User: The target is a Nudix hydrolase domain-containing protein: MTLTVDTSRGYVVCGRGCRHWGPYGAAGLLLRHGSRVLLQQRAPHVHHGGTWSLPGGALHQGETPRRGAHREASEELGGLPRIGHHAVHTSDHGGWAYHTVIADALKEFTPGRGDGEGSRADWFTPGQVVGLALHPDFADTWHQVAILIGGRR

The starting minibinder is: HEEEENAGLTEEEKIEKKRLDNYDANIYHLEDMENYLKEKGLLSKKAKKKIKEMKDFLKINKDKLTIKDLEEIISGAWLMLRKYVKENQ

A model of the two together, with the target as the first chain:
């Protein structure tokens, strides 16, 4: 069943037949430091609970991927330090897209718990990521963005 | 910051620096994959040989591989590794 809602909420069905939250797409922040990336684990009781992905979420109507990824990540991690922007990688699913916003943390920080419920965040090397239970949308894009980790220390 | 690292470089030097960074990232990723598999007790002789073959290919062809080539190589390596780990968990 496909649900249609207002500007920031609801599901859409992409050209591949998969359901995605957010009619205007979604963005995640791929934050790098020392050849590691910051990932967030979803609470065990939510959809895809226990899986790891980028901090991020659905875009508001008219919101750029950079702004949306930063907003969601800041809310989820309890604020962000100064970051350096690098690139945006877009995974287009046909009628819905996921944007990976690549940025650098200029120093290592310990992620906070912005919402206080069920979210954990930690730093991983690319090899460690392969062993994690990954959110399906992130797993689909990982192989395309992994080259941007490492070699930039 | 990236701007500070690229200060004073010509456009050709920036492209070459990015290419070499991508080469180094490929080597790093393959070594990180090997270390991960070893830590998990999944580093078979066959897996170790495959990783070595991939590193040797990169080293032999270092001067010939474009940025796009390097992106495709590591993308393929990640797909193979994730499949391998899932099959052996």
């Amino acid at each position: 069943m496909t649900l249609t809602v207002d500007t920031s909420r609801g599901y859409v069905v992409c050209g591949r037949g998969c359901r995605h939250w957010g009619p205007y797409g979604a963005a995640g922040l791929l934050l790098r430091h020392g050849s590691r990336v910051l990932l967030q684990q979803r609470a065990p009781h939510v959809h895809h609970g226990g899986t790891w992905s980028l901090p991020g979420g659905a875009l508001h109507q008219g919101e750029t991927p950079r702004r949306g990824a930063h907003r969601e990540a800041s809310e989820e991690l309890g604020g962000l330090p100064r970051i350096g922007h690098h690139a945006v990688h877009t995974s287009d699913h046909g009628g819905w897209a996921y944007h990976t916003v690549i940025a650098d943390a200029l120093k290592e920080f310990t992620p906070g718990r912005g919402d206080g419920e069920g979210s954990r965040a930690d730093w991983f090397t690319p090899g460690q990521v392969v062993g994690l239970a990954l959110h399906p949308d992130f797993a689909d894009t990982w192989h395309q963005v992994a080259i941007l980790i490492g070699g930039r220390r | 910051h990236e701007e500070e690292e690229n200060a004073g470089l010509t456009e050709e030097e920036k492209i070459e620096k990015k290419r070499l960074d991508n080469y180094d990232a490929n080597i790093y990723h393959l070594e990180d994959m090997e270390n991960y598999l070893k830590e998990k007790g999944l580093l078979s002789k066959k897996a170790k040989k495959k990783i070595k073959e991939m590193k040797d290919f990169l080293k032999i062809n270092k001067d010939k591989l474009t940025i796009k080539d390097l992106e495709e190589i590591i993308s393929g390596a990640w797909l193979m590794l994730r499949k391998y780990v899932k099959e052996n968990q």

Where do they meet?

Reply: The binder's second and fourth helices lie against a largely helical patch of the target, from Thr125 to Arg152, while its N-terminus reaches a target strand at His86. All structures and binding effects described here come from computation, not from laboratory measurement.

User: What happens with alanine in place of the binder's Asp32?

Reply: It is predicted to diminish binding greatly. From the second helix, Asp32 hydrogen-bonds to the target's Thr125 and the backbone of Gly127, near the start of a helix, where a negative charge is often welcome. Alanine's side chain can make neither bond, and the mutant has no reliable bound arrangement.

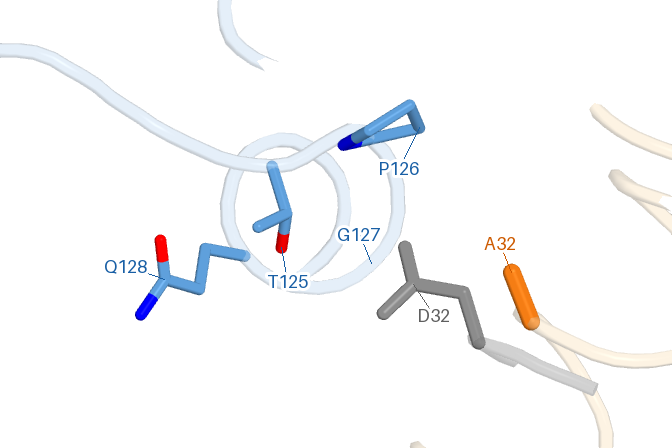
Alanine in place of Asp32 near target Thr125 and Gly127, with the old side chain gray, the new one orange and target residues blue. The close-ups each come from a single predicted structure, whose polar contacts are dashed; the text goes by what most predictions agree on, which may be fewer bonds.

User: And leucine in place of Tyr28, together with tryptophan in place of Arg82?

Reply: The predicted effect is strongly negative. Tyr28, in the second helix, touches the target's Ser35, Pro126 and Gly150. Arg82, in the fourth, hydrogen-bonds to the target backbone at Val130 and Leu132, which a rigid tryptophan may struggle to match. The mutant cannot be placed with confidence, and neither mutation can be blamed alone.

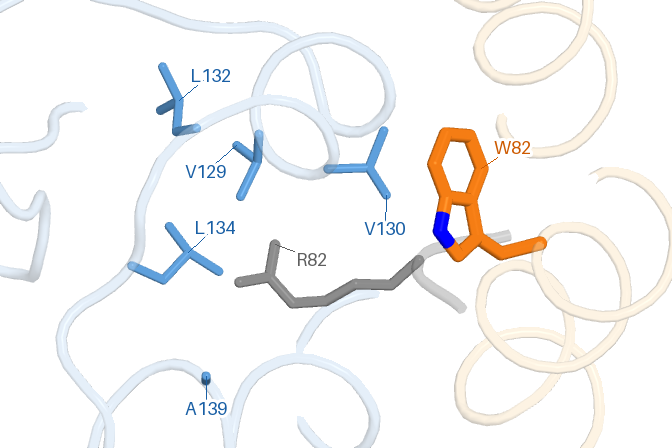
Tryptophan in place of Arg82, overlaid on the earlier pose near target Val130, Leu132 and Leu134.

User: What about glutamine in place of Tyr36?

Reply: This is predicted to diminish binding sharply. The second-helix tyrosine lies across the target's Gly127, Gln128 and Gly131. Glycines leave a flat surface that probably suits a ring better than a flexible amide, though the mutant gives no dependable structure to check.

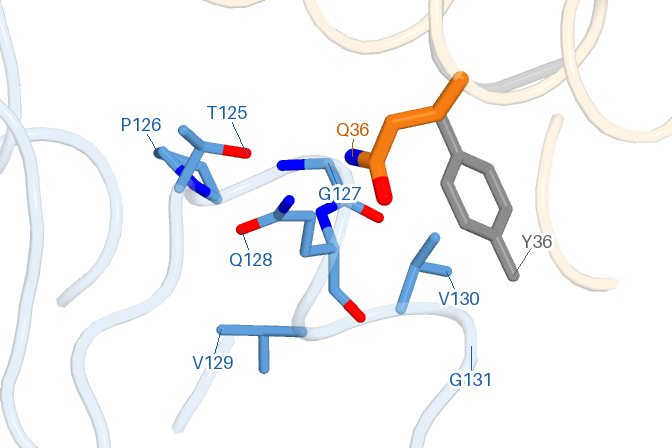
Glutamine in place of Tyr36, overlaid on the earlier pose near target Gly127, Gln128 and Gly131.

User: How does leucine in place of Asp32 fare?

Reply: Its predicted effect is strongly negative. Leucine branches like aspartate but offers no side-chain hydrogen bonds to the target's Thr125 or Gly127, which may explain why no convincing complex emerges.

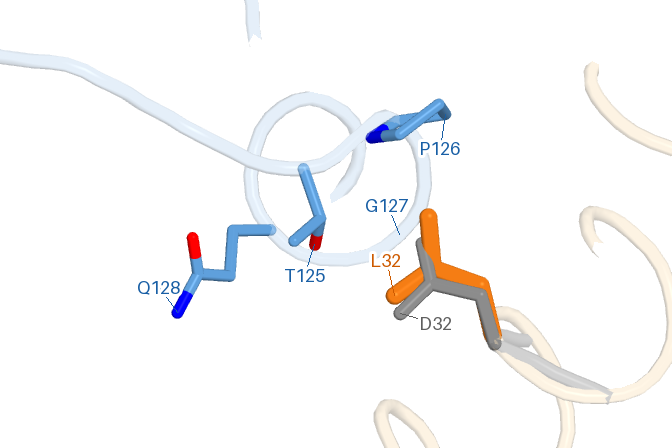
Leucine in place of Asp32, overlaid on the earlier pose near target Thr125 and Gly127.

User: And phenylalanine in place of Asp32?

Reply: It too is predicted to diminish binding greatly. The binder's placement becomes uncertain, and a large nonpolar ring seems no substitute for aspartate's hydrogen bonds. The starting sequence remains the best design so far.

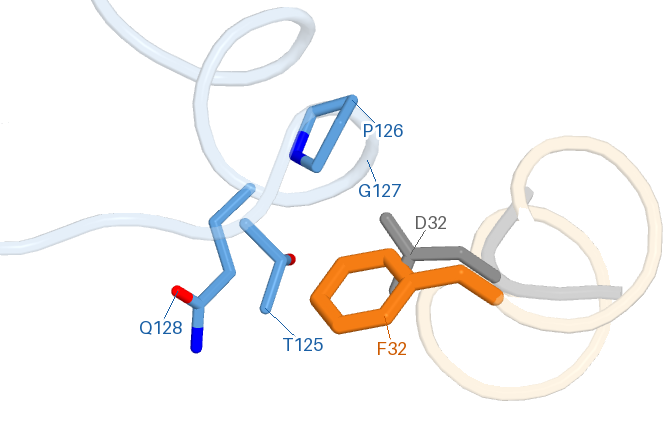
Phenylalanine in place of Asp32, overlaid on the earlier pose near target Thr125 and Gly127.

User: What about phenylalanine in place of Met33, plus lysine in place of Ser75?

Reply: The pair is predicted to boost binding greatly. Met33, in the second helix, has no consistent target contact, whereas Phe33 rests against the target's Pro126, Gly127 and Val130. In the fourth helix, Lys75 touches target His143, as serine does. Covering more nonpolar surface with the ring is a plausible explanation, but the two effects cannot be separated. Both mutations carry forward.

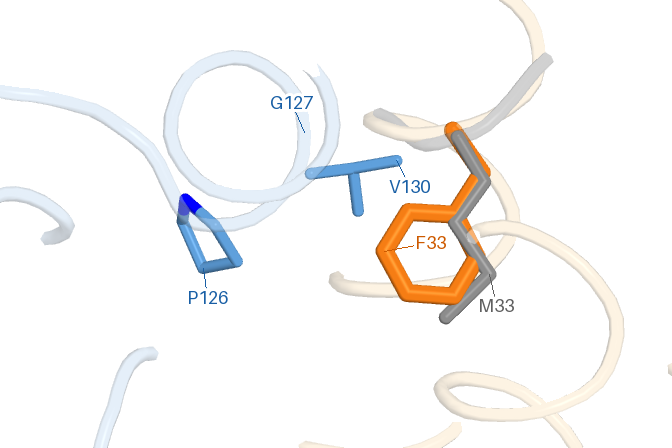
Phenylalanine in place of Met33, beside target Pro126, Gly127 and Val130.

User: What does histidine in place of Leu79 do to that design?

Reply: The predicted effect is negative. This fourth-helix leucine only grazes the target's His143, and histidine finds no lasting contact. The binder's Arg82 also loses its hydrogen bond to the backbone of target Val130, so the cost may be partly indirect.

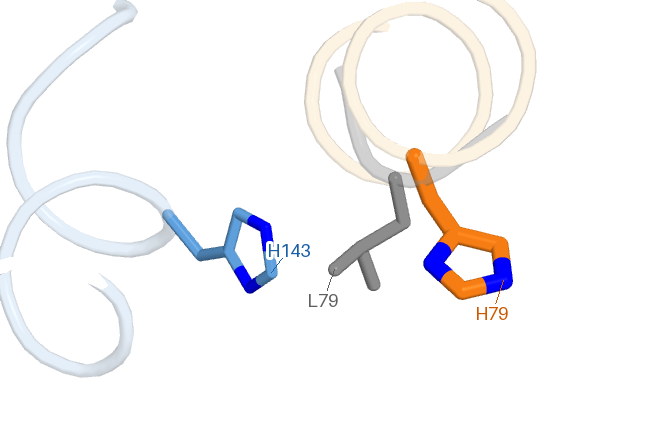
Histidine in place of Leu79, shown with target His143.

User: And phenylalanine in place of His29?

Reply: This mutation is predicted to diminish binding. His29, in the second helix, hydrogen-bonds to the target backbone at Ala146 and Ile149. Phenylalanine keeps contact with target Pro126 and reaches Val130, but lacks the ring nitrogens for those bonds. The added nonpolar contacts, here and nearby, apparently do not compensate.

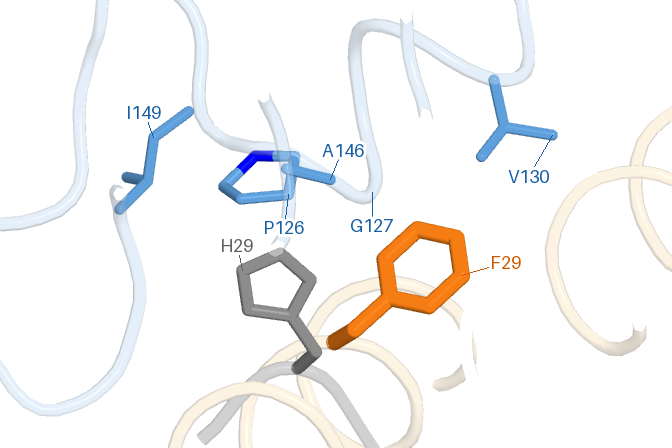
Phenylalanine in place of His29, among target Pro126, Val130, Ala146 and Ile149.

User: How about glutamate in place of Asp32, with leucine in place of Lys75?

Reply: Their predicted effect is strongly negative. Glutamate keeps the hydrogen bond to target Thr125 but loses the one to Gly127's backbone, perhaps because it is too long. Leucine still touches target His143 but removes a positive charge. Either mutation could contribute, and neither is kept.

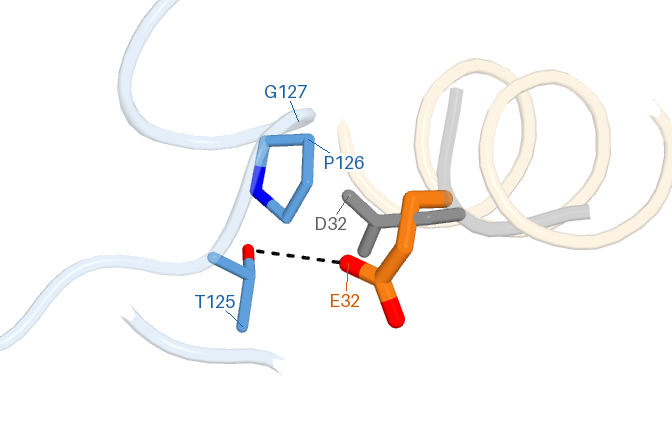
Glutamate in place of Asp32, near target Thr125, Pro126 and Gly127.

User: What happens with tyrosine in place of Ile74?

Reply: It is predicted to boost binding. From the fourth helix, isoleucine touches the target's Ile147, while tyrosine spans both Ala146 and Ile147, probably covering this nonpolar patch more fully. Other binder contacts shift: Ala25 gains target Gly150, Tyr28 moves from Gly150 to Gly151 and Arg152, and His29 lets go of Ala146. This mutant becomes the best design so far.

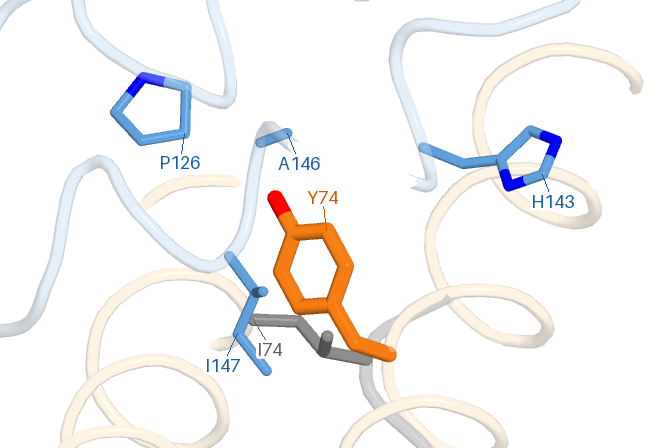
Tyrosine in place of Ile74, beside target Ala146 and Ile147.

User: And histidine in place of Lys75?

Reply: The predicted effect is negative. Histidine keeps lysine's contact with target His143 and even adds a hydrogen bond to it, so the contacts do not explain the result. Lysine stays.

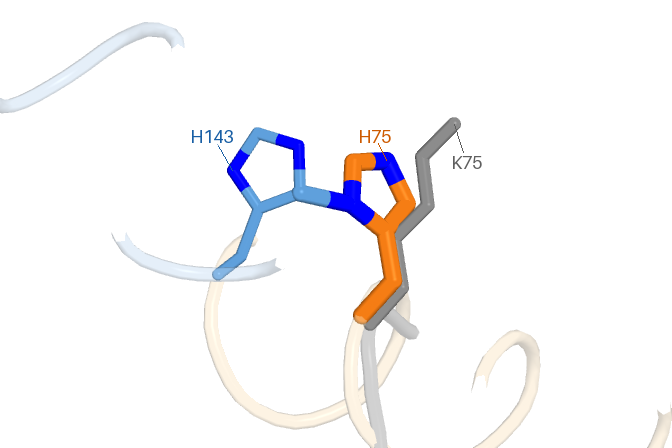
Histidine in place of Lys75, beside target His143.

User: What about tyrosine in place of Glu2?

Reply: The predicted effect is about neutral. Glu2, in the first helix, touches target His86 and makes a backbone hydrogen bond with it, whereas tyrosine leans on target Ala87. The binder's Arg82 also gains contact with target Val130. These exchanges may roughly cancel, and glutamate is retained.

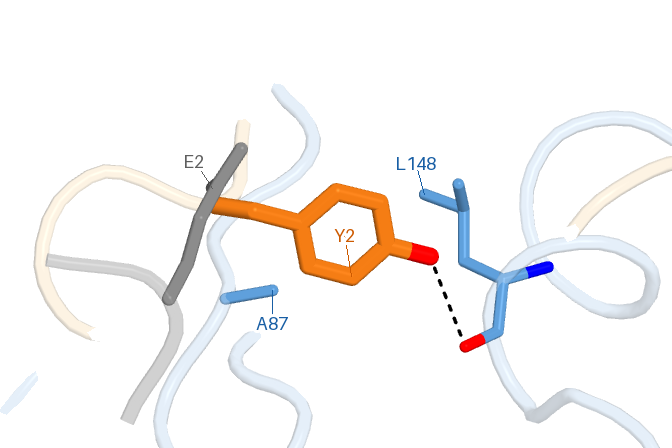
Tyrosine in place of Glu2 near target Ala87 and Leu148, with the earlier binder overlaid on the new pose.

User: How does serine in place of Ala25 fare?

Reply: It is predicted to diminish binding. Alanine, in the second helix, fits against the target's Ile147 and Gly150. Serine adds hydrogen bonds to the target backbone at Ile147 and Ile149, but its binder neighbors rearrange: Tyr28 trades target Gly151 and Arg152 for Gly150, and His29 regains Ala146 while losing its packing against Ile149. This partly reverses the shifts seen with Tyr74, which may outweigh the new bonds.

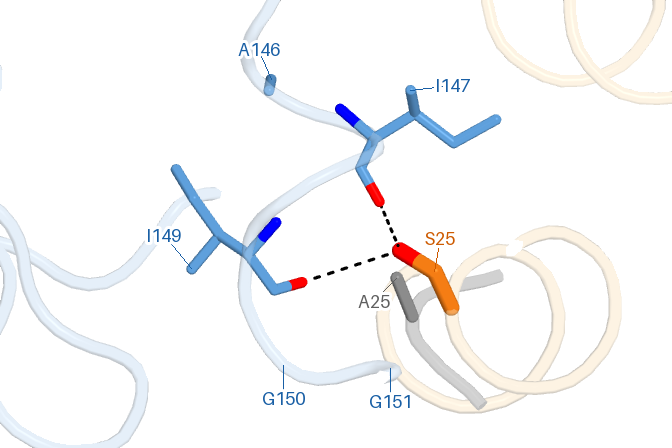
Serine in place of Ala25, near target Ile147, Ile149 and Gly150.

User: And phenylalanine in place of Trp78?

Reply: The predicted effect is strongly negative. From the fourth helix, tryptophan bridges two target helices, touching Val129 and Val130 on one and Trp142 and His143 on the other. Phenylalanine keeps only Val130 and Trp142, suggesting that it is too small for the space. The binder's Tyr74 also leaves target Ile147, though it gains a hydrogen bond to Trp142.

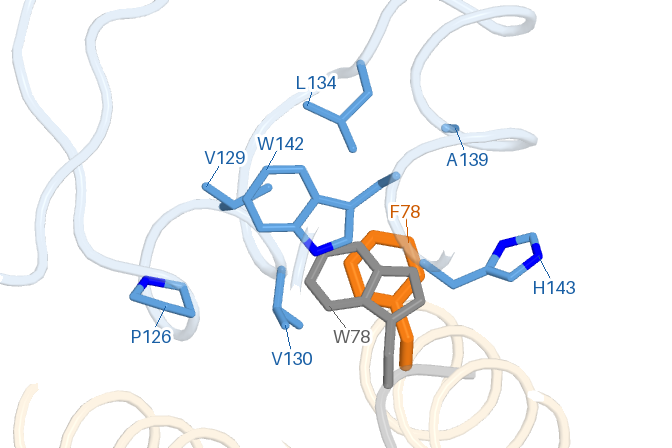
Phenylalanine in place of Trp78, among target Val129, Val130, Trp142 and His143.

User: What about arginine in place of Leu81?

Reply: That is predicted to diminish binding sharply. This fourth-helix leucine makes a nonpolar contact with the target's Val130. A long, charged side chain is probably hard to bury there, although the mutant yields no trustworthy complex to inspect.

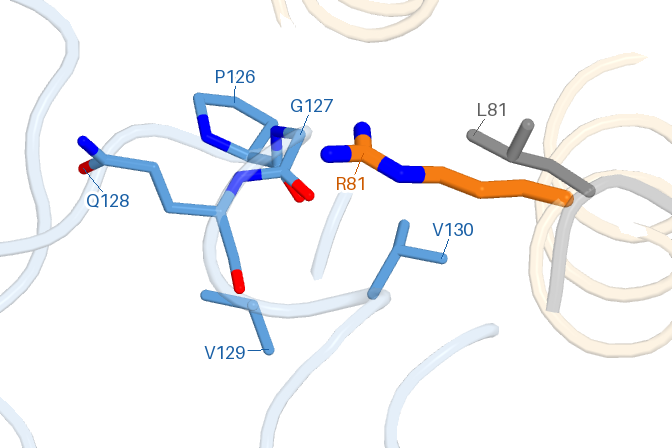
Arginine in place of Leu81, overlaid on the earlier pose near target Val130.

User: And serine in place of His1?

Reply: The predicted effect is positive, and the mutation is kept. At the binder's N-terminal tip, histidine touches only target His85, while serine touches both His85 and His86. The smaller side chain may let the tip settle closer to this strand.

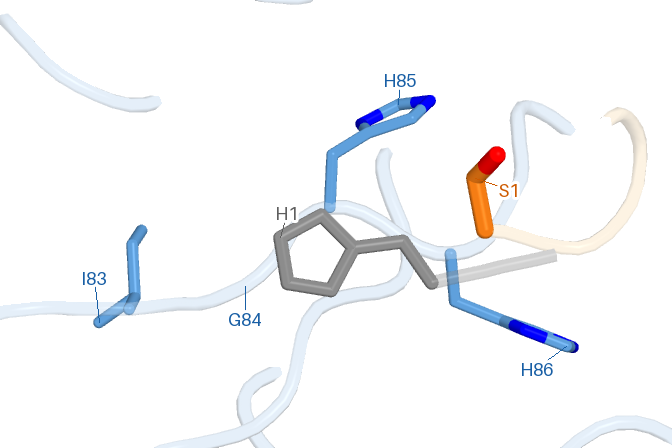
Serine in place of His1, beside target His85 and His86.

User: Which design ranks highest overall?

Reply: The one combining Ser1, Phe33, Tyr74 and Lys75, which together are predicted to boost binding greatly over the start. Its sequence is: SEEEENAGLTEEEKIEKKRLDNYDANIYHLEDFENYLKEKGLLSKKAKKKIKEMKDFLKINKDKLTIKDLEEIYKGAWLMLRKYVKENQ

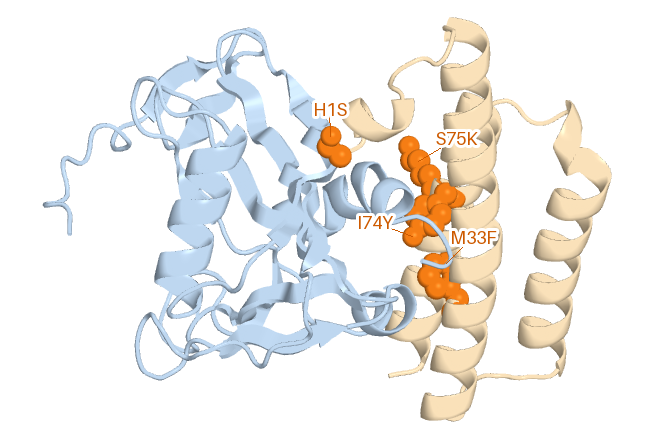
The whole final complex, with the target pale blue, the binder pale orange and side chains that differ from the start as orange spheres.

User: What does this target want from a binder?

Reply: The predictions favor broad aromatic and nonpolar coverage: Trp78 between the target's helices, Phe33 and Leu81 against its Val130, Tyr36 over its glycines, and Tyr74 across its Ala146 and Ile147. They also favor well-placed polar groups, with Asp32 at target Thr125 and Gly127, and His29 and Arg82 bonding to the target backbone. Elsewhere on the binder, they prefer small residues at Ser1 and Ala25, and Lys75 and Leu79 over histidine. The evidence for Phe33 and Arg82 is less direct, since each changes only in a paired mutant.

The predictions argue against a nonpolar side chain at binder position 32, losing the ring at 36, a smaller ring at 78, or arginine at 81. Nor do they reward every added hydrogen bond, as Ser25 and His75 show.